# Nanobody design against the NFACT RNA-binding domain-containing protein

Target sequence: MLTFTVHGNLTALLGEDAAENQELCRRARQNDLWFHLDGQPSPHCILQCGASEPPREAILECARLVKQHSKRKQQQRVGVIYIQAKYVSRRGLQQERTGTVRTLRQPQRIII

Starting nanobody, numbered sequentially rather than by an antibody scheme: EVQLVESGGGLVQAGGSLRLSCVASGITLANKPNAWYRQPPGNERDWVATIYKDFTLYADSVKGRFTVSRDNAKNTLYLQMNSLEPEDTATYYCWDQRSKIWGQGTLVTVSS

Here is the predicted structure of the unmutated complex.
């Protein structure tokens, strides 16, 4: 599991394998932000911002972390989704094998 | 024995530049993120910059002025510091996330 300090002195966690992805999502606080590639296999990232709204640059840094550690690292214009951890389906996390993770609300999307 | 040894600190006038080095022995820096921290006199240790592979992050106070890099062949982490300000006065420490080891630090003093 990789740990990074991002903009605003916030901590971002990045899973290095499926077991770590499940574990970091299981331990995420409800209002922490969860990051994943849009509709493709990727590492999971948790931004430990809690109830505070994180700076936009921290969100961008986490999106770049996910892309950089994925098979799409060299592609232009890759979609990354993010949402509060409480809206990520726990059943979908345990069964994620196709790169599709179910969310209970429409996630935000950013192109990087 | 596992060691991180910083060097390159010293006294410099405001607006000047310094390049810090951190040489690792007994470990390989490339396996996990590496970081620079600094401790201003009488204060806590603050995060400065992180590098992992081609991914870099910077604290707001140093962004655009400092550049972190790593030479894997020399097992050495660098911090290029430009446009130095008196507020940059601190002891600078190298950190390796894999080993959880700090260096002994190198003092940087920036005079007005």
């Amino acid at each position: 599991m990789l740990t990074f300090t991002v903009h605003g002195n916030l901590t971002a966690l990045l899973g290095e394998d499926a077991a770590e992805n499940q574990e970091l999502c299981r331990r995420a606080r409800q209002n922490d932000l969860w990051f994943h590639l849009d509709g493709q296999p990727s590492p999971h990232c948790i931004l430990q911002c809690g109830a505070s709204e994180p700076p936009r640059e921290a969100i961008l840094e986490c999106a770049r972390l996910v892309k950089q550690h994925s098979k799409r690292k060299q592609q232009q214009r890759v979609g990354v989704i993010y949402i509060q951890a409480k809206y990520v389906s726990r059943r979908g996390l345990q069964q994620e094998r196709t790169g599709t993770v179910r969310t209970l609300r429409q996630p935000q999307r950013i192109i990087i | 024995e596992v060691q991180l040894v910083e060097s390159g600190g010293g006294l410099v006038q405001a607006g000047g530049s310094l390049r810090l080095s951190c040489v690792a022995s007994g470990i390989t820096l490339a396996n996990k993120p590496n970081a620079w921290y600094r401790q201003p006199p009488g204060n806590e240790r603050d995060w400065v910059a992180t590098i992992y592979k081609d991914f870099t992050l910077y604290a707001d106070s140093v962004k655009g002025r400092f550049t972190v890099s790593r030479d894997n062949a020399k097992n050495t982490l660098y911090l290029q510091m430009n446009s130095l300000e008196p507020e940059d006065t601190a002891t600078y420490y190298c950190w390796d996330q894999r080993s959880k080891i700090w260096g002994q630090g190198t003092l940087v003093t920036v005079s007005s």

All structures and binding outcomes here were computed, not measured.

## Round 1

Two swaps, P to G at position 33 and T to S at position 50, were predicted to fall far short of the running best, which was the starting design. The binder's P33, in CDR1, had packed against target strand residues L2 and F4, while T50, in CDR2, also touched F4. The variant had no reliable pose. Both swaps removed carbon from a hydrophobic contact, a plausible cost, though their effects could not be separated.

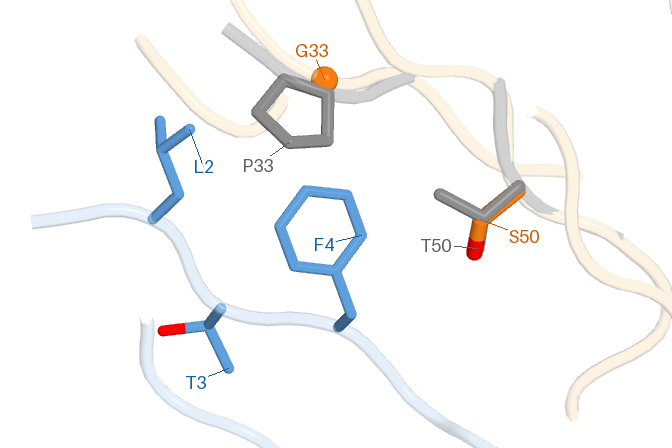
P to G at 33 and T to S at 50 on the earlier pose, with old side chains gray, new ones orange and target L2, T3 and F4 blue. Throughout, dashed lines are the polar contacts of just the one model drawn; only those that persist from model to model count as bonds in the text.

## Round 2

The variant with L to R at position 57 was predicted to bind far less strongly than the running best. In CDR2, L57 had rested against the target's F4 and helix residue E61. Arginine could in principle pair with that glutamate, but no dependable placement emerged. A long, charged side chain probably made a poor neighbour for the F4 ring.

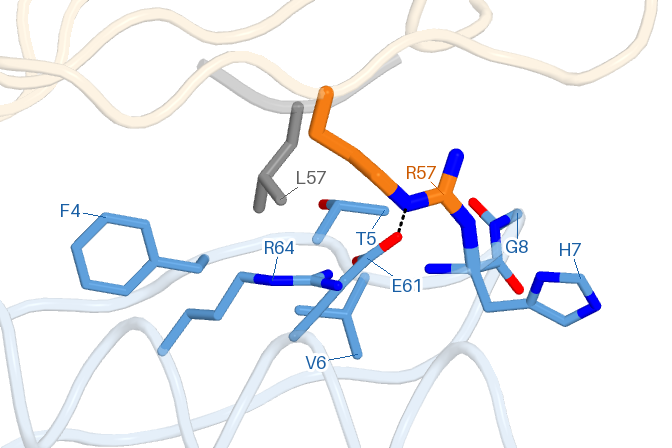
L to R at 57, with target residues including F4, E61 and R64.

## Round 3

Modelled together, T to V at position 50 and Q to N at position 97 appeared to impair binding severely. The binder's T50 had packed on target F4, and Q97, in CDR3, had lain against target T3 and hydrogen-bonded to its backbone. The variant's pose was uncertain. Valine kept threonine's shape without its hydroxyl, and asparagine kept glutamine's amide with less reach, so either could have been responsible.

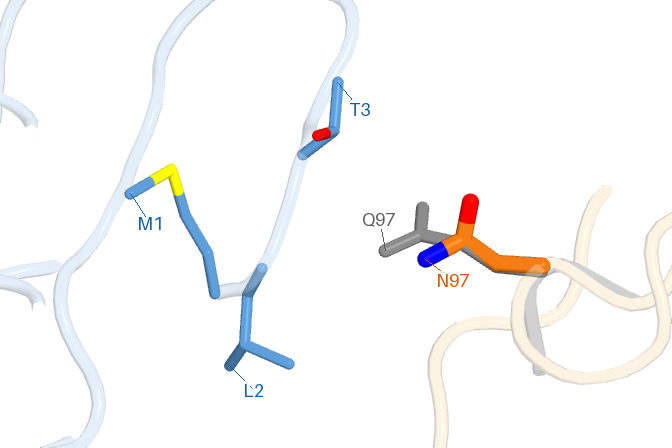
Q to N at 97 on the earlier pose, beside target M1, L2 and T3.

## Round 4

After F to Y at position 55, predicted affinity was much lower. The binder's F55, in CDR2, had lain against R64, L65 and Q68 on a target helix. One added hydroxyl left the model without a convincing pose, suggesting that this spot had little room for a longer ring with a polar tip.

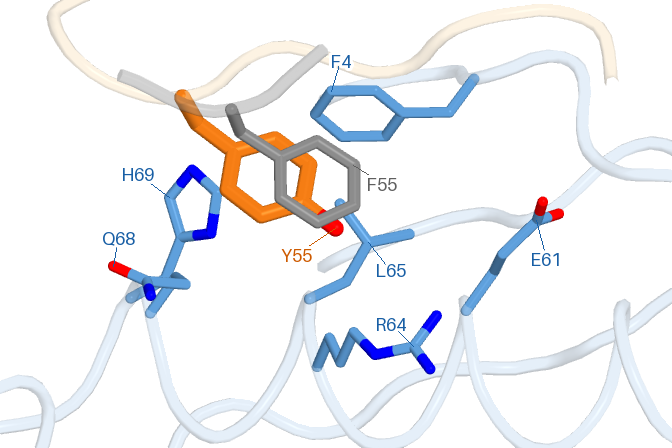
F to Y at 55, with target residues including R64, L65 and Q68.

## Round 5

Pairing K to E at position 32 with F to Y at position 55 was predicted to underperform the running best by a wide margin. In CDR1, K32 had touched target L2 and formed a salt bridge with target E16, which glutamate would be expected to repel. No pose could be trusted, but Y55 alone had already produced that result, so the round said little about position 32.

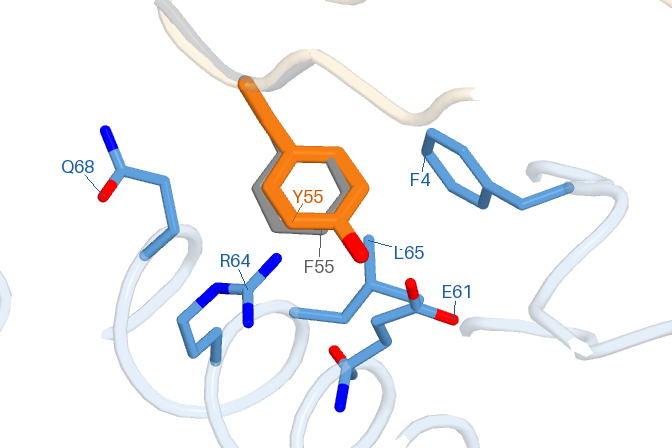
F to Y at 55 on the earlier pose, near target R64, L65 and Q68.

## Round 6

With Q to T at position 97, the nanobody was expected to bind far more weakly than the running best. The binder's Q97 had hydrogen-bonded to the backbone of target T3, and its replacement left the complex unresolved. Threonine can form hydrogen bonds too, but its short, branched side chain probably could not reach the strand.

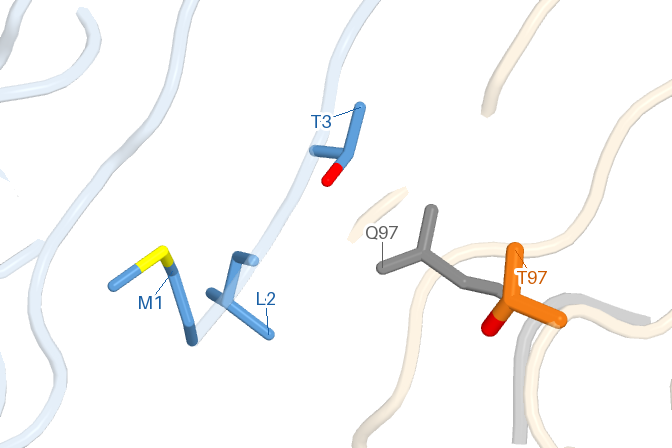
Q to T at 97 on the earlier pose, next to target M1, L2 and T3.

## Round 7

Swapping F to M at position 55 appeared to enhance binding in the model, and this variant became the running best. Methionine kept the contacts with target R64 and L65, gave up Q68 and gained E61. Nearby, the binder's Y52 and K53 picked up contacts with Q68, and Y52 formed a hydrogen bond to target H69. A slim, flexible hydrophobic chain may have followed the helix better than either ring, letting the rest of CDR2 settle against the target.

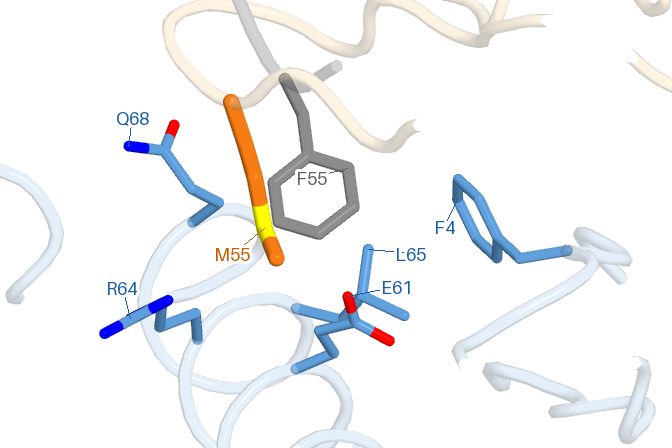
F to M at 55, with target residues including E61, R64, L65 and Q68.

## Round 8

After Y to T at position 52 and K to T at position 53, computed affinity fell far below that of the M55 design. The binder's Y52 had bridged the target's strand and helix, touching L2, F4, Q68 and H69 and hydrogen-bonding to H69. Its neighbour K53 had touched Q68 while sitting near the like charge of target K73. The variant found no settled pose. Losing the large ring probably outweighed any relief from repulsion, although neither swap was tested alone.

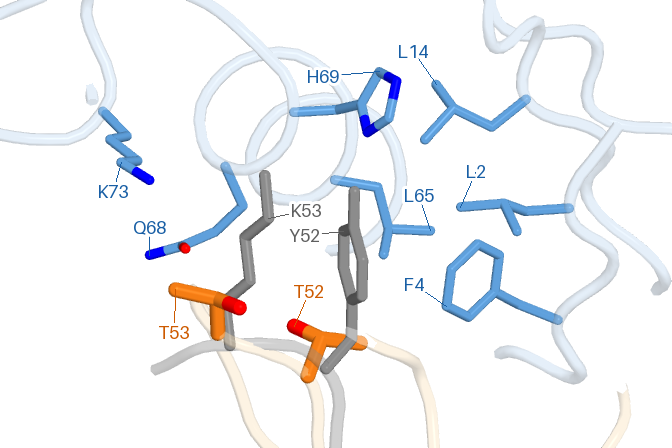
Y to T at 52 and K to T at 53 on the earlier pose, with target residues including L2, F4, Q68, H69 and K73.

## Round 9

A single swap, Q to L at position 97, was predicted to trail the running best by a long way. Glutamine had still held its hydrogen bond to the target's T3 backbone, and with leucine no credible complex was found. Leucine offers similar bulk without a polar group, which pointed to the hydrogen bond as the important feature.

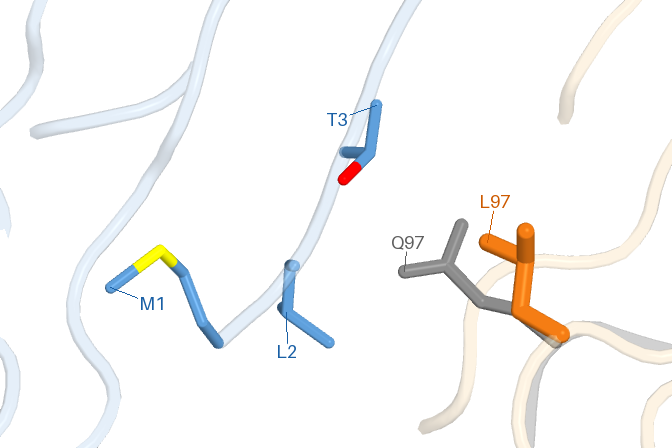
Q to L at 97 on the earlier pose, beside target M1, L2 and T3.

## Round 10

The variant carrying P to Y at position 33 was predicted to bind much less strongly than the running best. The binder's compact P33 had fitted against target L2 and F4, whereas the variant could not be placed reliably. Tyrosine may have crowded the strand, and removing proline may also have loosened CDR1.

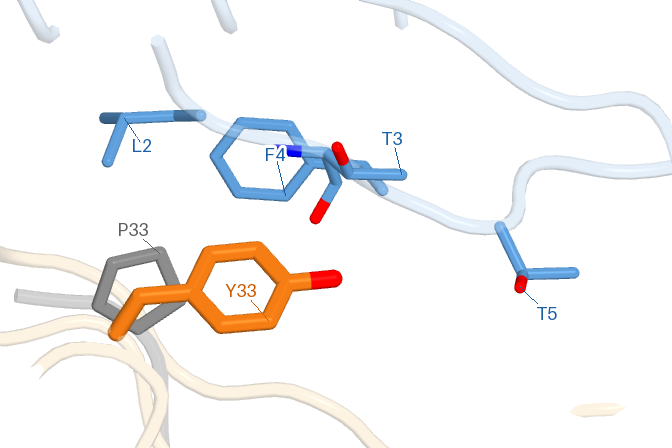
P to Y at 33 on the earlier pose, along target L2, T3, F4 and T5.

## Round 11

Modelling Q to V at position 97 indicated a large loss of binding. Valine could not replace glutamine's hydrogen bond to the target's T3 backbone, and the pose was again in doubt. Together with threonine and leucine, it suggested that the position needed both reach and polarity.

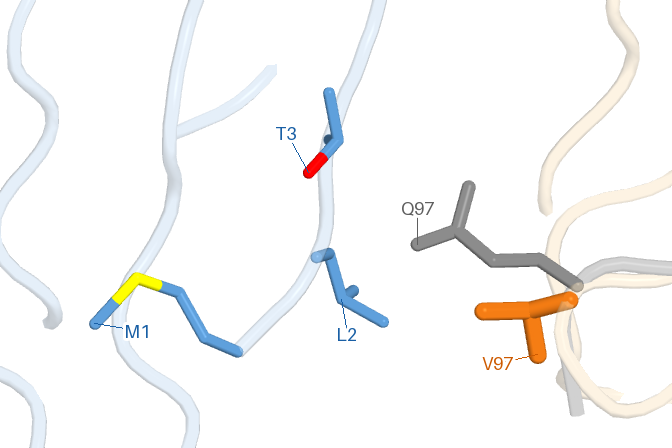
Q to V at 97 on the earlier pose, near target M1, L2 and T3.

## Round 12

After P to R at position 33 and L to V at position 57, expected affinity dropped sharply. Both original residues had packed on target F4, with P33 also touching L2 and L57 touching E61. No clear binding mode remained. Arginine brought charge to a hydrophobic patch and valine shortened a packing side chain, so either or both may have contributed.

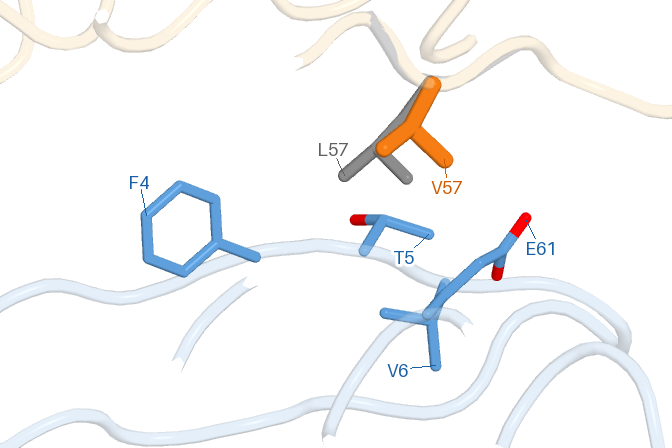
L to V at 57 on the earlier pose, with target F4, T5, V6 and E61.

## Round 13

The combination of Y to N at position 52 and L to M at position 57 was computed to perform far below the running best. The nanobody adopted a different pose. Its N52 held no consistent contact, and M57 lay against target Q106, P107 and R109 instead of F4 and E61. Those new contacts belonged to a much poorer model and were weak evidence for a second site. As in round 8, losing Y52 was a plausible but unisolated cause.

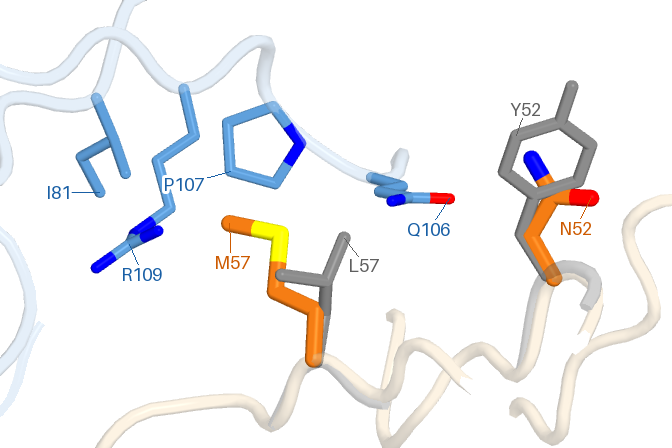
L to M at 57 and Y to N at 52, with the old binder laid onto the new pose near target I81, Q106, P107 and R109.

## Round 14

With K to A at position 32 and D to Q at position 54, the nanobody was predicted to bind more strongly than the running best, and both swaps were carried forward. The binder's A32 made no lasting target contact, but R98, in CDR3, took over the salt bridge to target E16. In CDR2, Q54 only grazed target Q68 and Q74, as D54 had, while Y52 lost its packing against Q68 and H69.

Removing the lysine may have cleared the way for R98. Still, the contacts did not fully explain the gain, and neither swap could be credited alone.

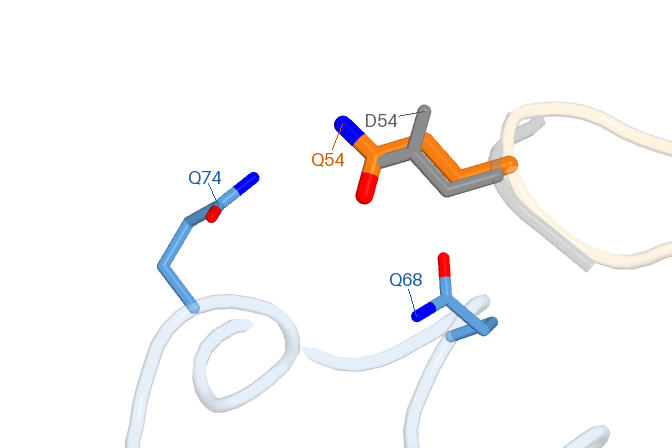
D to Q at 54, beside target Q68 and Q74.

## Round 15

In the model, M to P at position 55 appeared to weaken binding greatly. The binder's M55 had stretched along target E61, R64 and L65, and the proline variant gave no trustworthy pose. Proline probably lacked the reach to cover that surface, and its constrained backbone may have distorted CDR2.

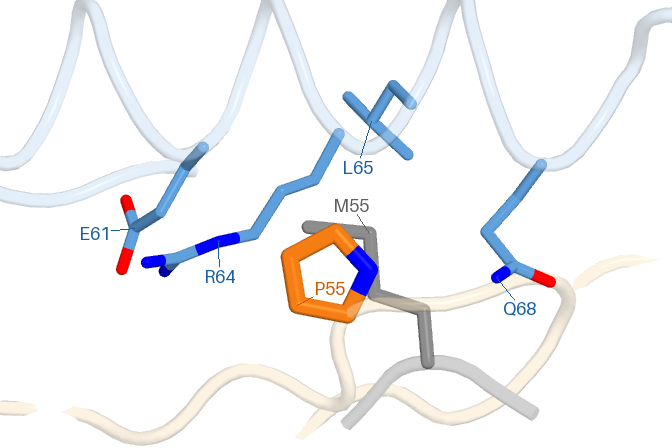
M to P at 55 on the earlier pose, facing target E61, R64, L65 and Q68.

## Round 16

After Q to D at position 54 and Q to H at position 97, predicted affinity was far lower, and the pose was undetermined. The binder's Q54 had only brushed the target, while Q97 had packed on T3 and bonded to its backbone. Aspartate had been tolerated at 54 in earlier designs, making histidine the likelier cause. Its rigid ring may not have reproduced glutamine's hydrogen-bond geometry.

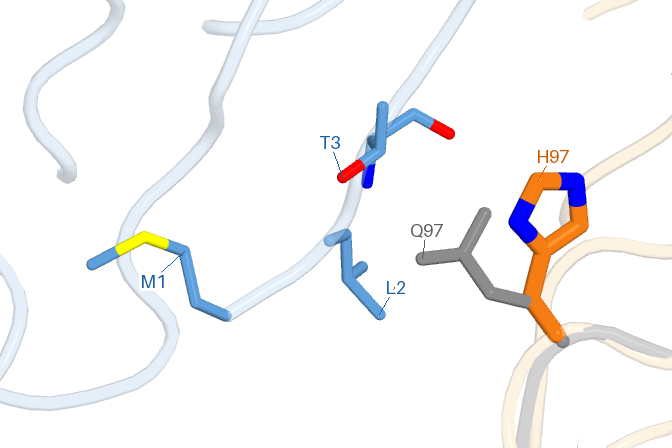
Q to H at 97 on the earlier pose, next to target M1, L2 and T3.

## Round 17

On its own, R to I at position 98 was predicted to underperform the running best heavily. The binder's R98 had supplied the salt bridge to target E16, and without it the model found no firm placement. With K32 already gone, isoleucine presumably left that glutamate with no positive partner.

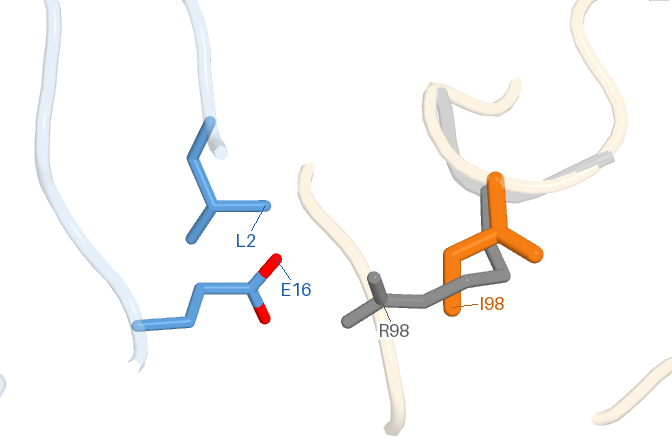
R to I at 98 on the earlier pose, with target L2 and E16.

## Round 18

The variant with Q to E at position 54 and L to F at position 57 was expected to bind less strongly than the running best. The binder's E54 only skimmed target Q68. Its F57 kept target E61 and reached V6 and L65, but lost F4. In the framework, Y37 gained a hydrogen bond to target T5, and W47 gained packing on V6 and H7.

Meanwhile, P33 lost target L2, M55 lost E61, and Q97 lost its bond to the T3 backbone. The larger ring may have shifted the binder along the strand, trading established contacts for less useful ones, though a role for E54 could not be excluded.

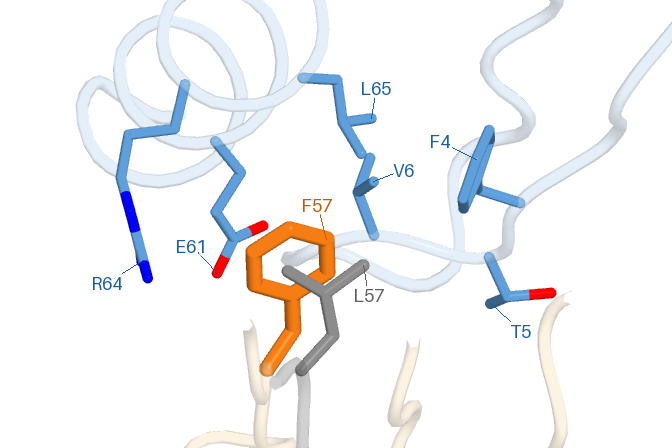
L to F at 57, with target residues including F4, V6, E61 and L65.

## Round 19

Modelled jointly, L to S at position 57 and R to Y at position 98 appeared to impair binding substantially, with no well-defined pose. Serine was probably too small and polar to replace leucine against target F4 and E61, and tyrosine could not supply arginine's salt bridge to target E16. Either loss might have been enough.

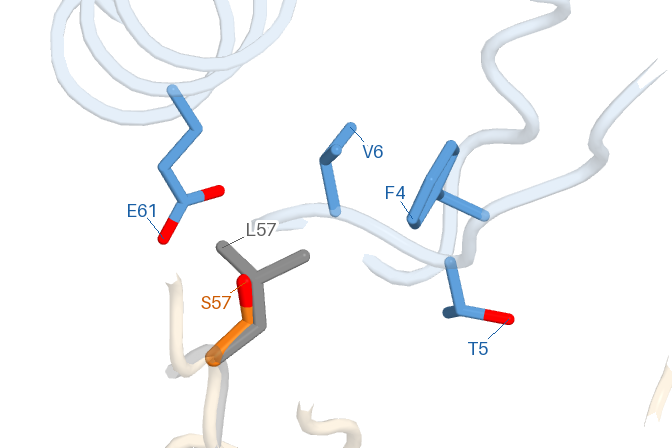
L to S at 57 on the earlier pose, near target F4, T5, V6 and E61.

## The final design

The best design overall came from round 14 and carried K to A at position 32, D to Q at position 54 and F to M at position 55. It was predicted to bind far better than the start, with a confidently modelled interface.

Final sequence: EVQLVESGGGLVQAGGSLRLSCVASGITLANAPNAWYRQPPGNERDWVATIYKQMTLYADSVKGRFTVSRDNAKNTLYLQMNSLEPEDTATYYCWDQRSKIWGQGTLVTVSS

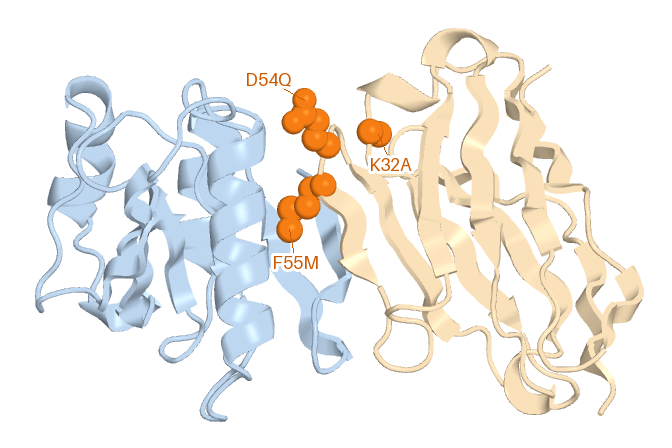
The final complex, with the target pale blue, the binder pale orange and the side chains that differ from the start as orange spheres.

## What this target wants from a binder

The predictions favor close hydrophobic packing around the target's L2 and F4. The binder supplied it with compact P33 and T50, medium-sized L57, and aromatic Y52, which also hydrogen-bonded to target H69. Positions 50 and 52 were changed only alongside others, so their requirements are less certain. Against the helix at target E61, R64 and L65, flexible methionine at 55 did better than phenylalanine and far better than tyrosine or proline.

The predictions also favor two polar anchors: glutamine at 97, reaching the target's T3 backbone, and a positive partner for target E16, finally provided by R98. With that arginine in place, position 32 could be small, and Q54 sat at the margin. Other final contacts, never tested alone, were binder W47 against target T5, binder D60 and K53 hydrogen-bonded to target H7 and H69 respectively, and binder K63 paired with target E57.

The modelled outcomes argue against a bulky residue at 33, a positive charge at 57, replacing Q97, and leaving target E16 unpaired. Even a conservative swap could unsettle the pose, and new contacts did not guarantee better predicted binding when established ones were lost.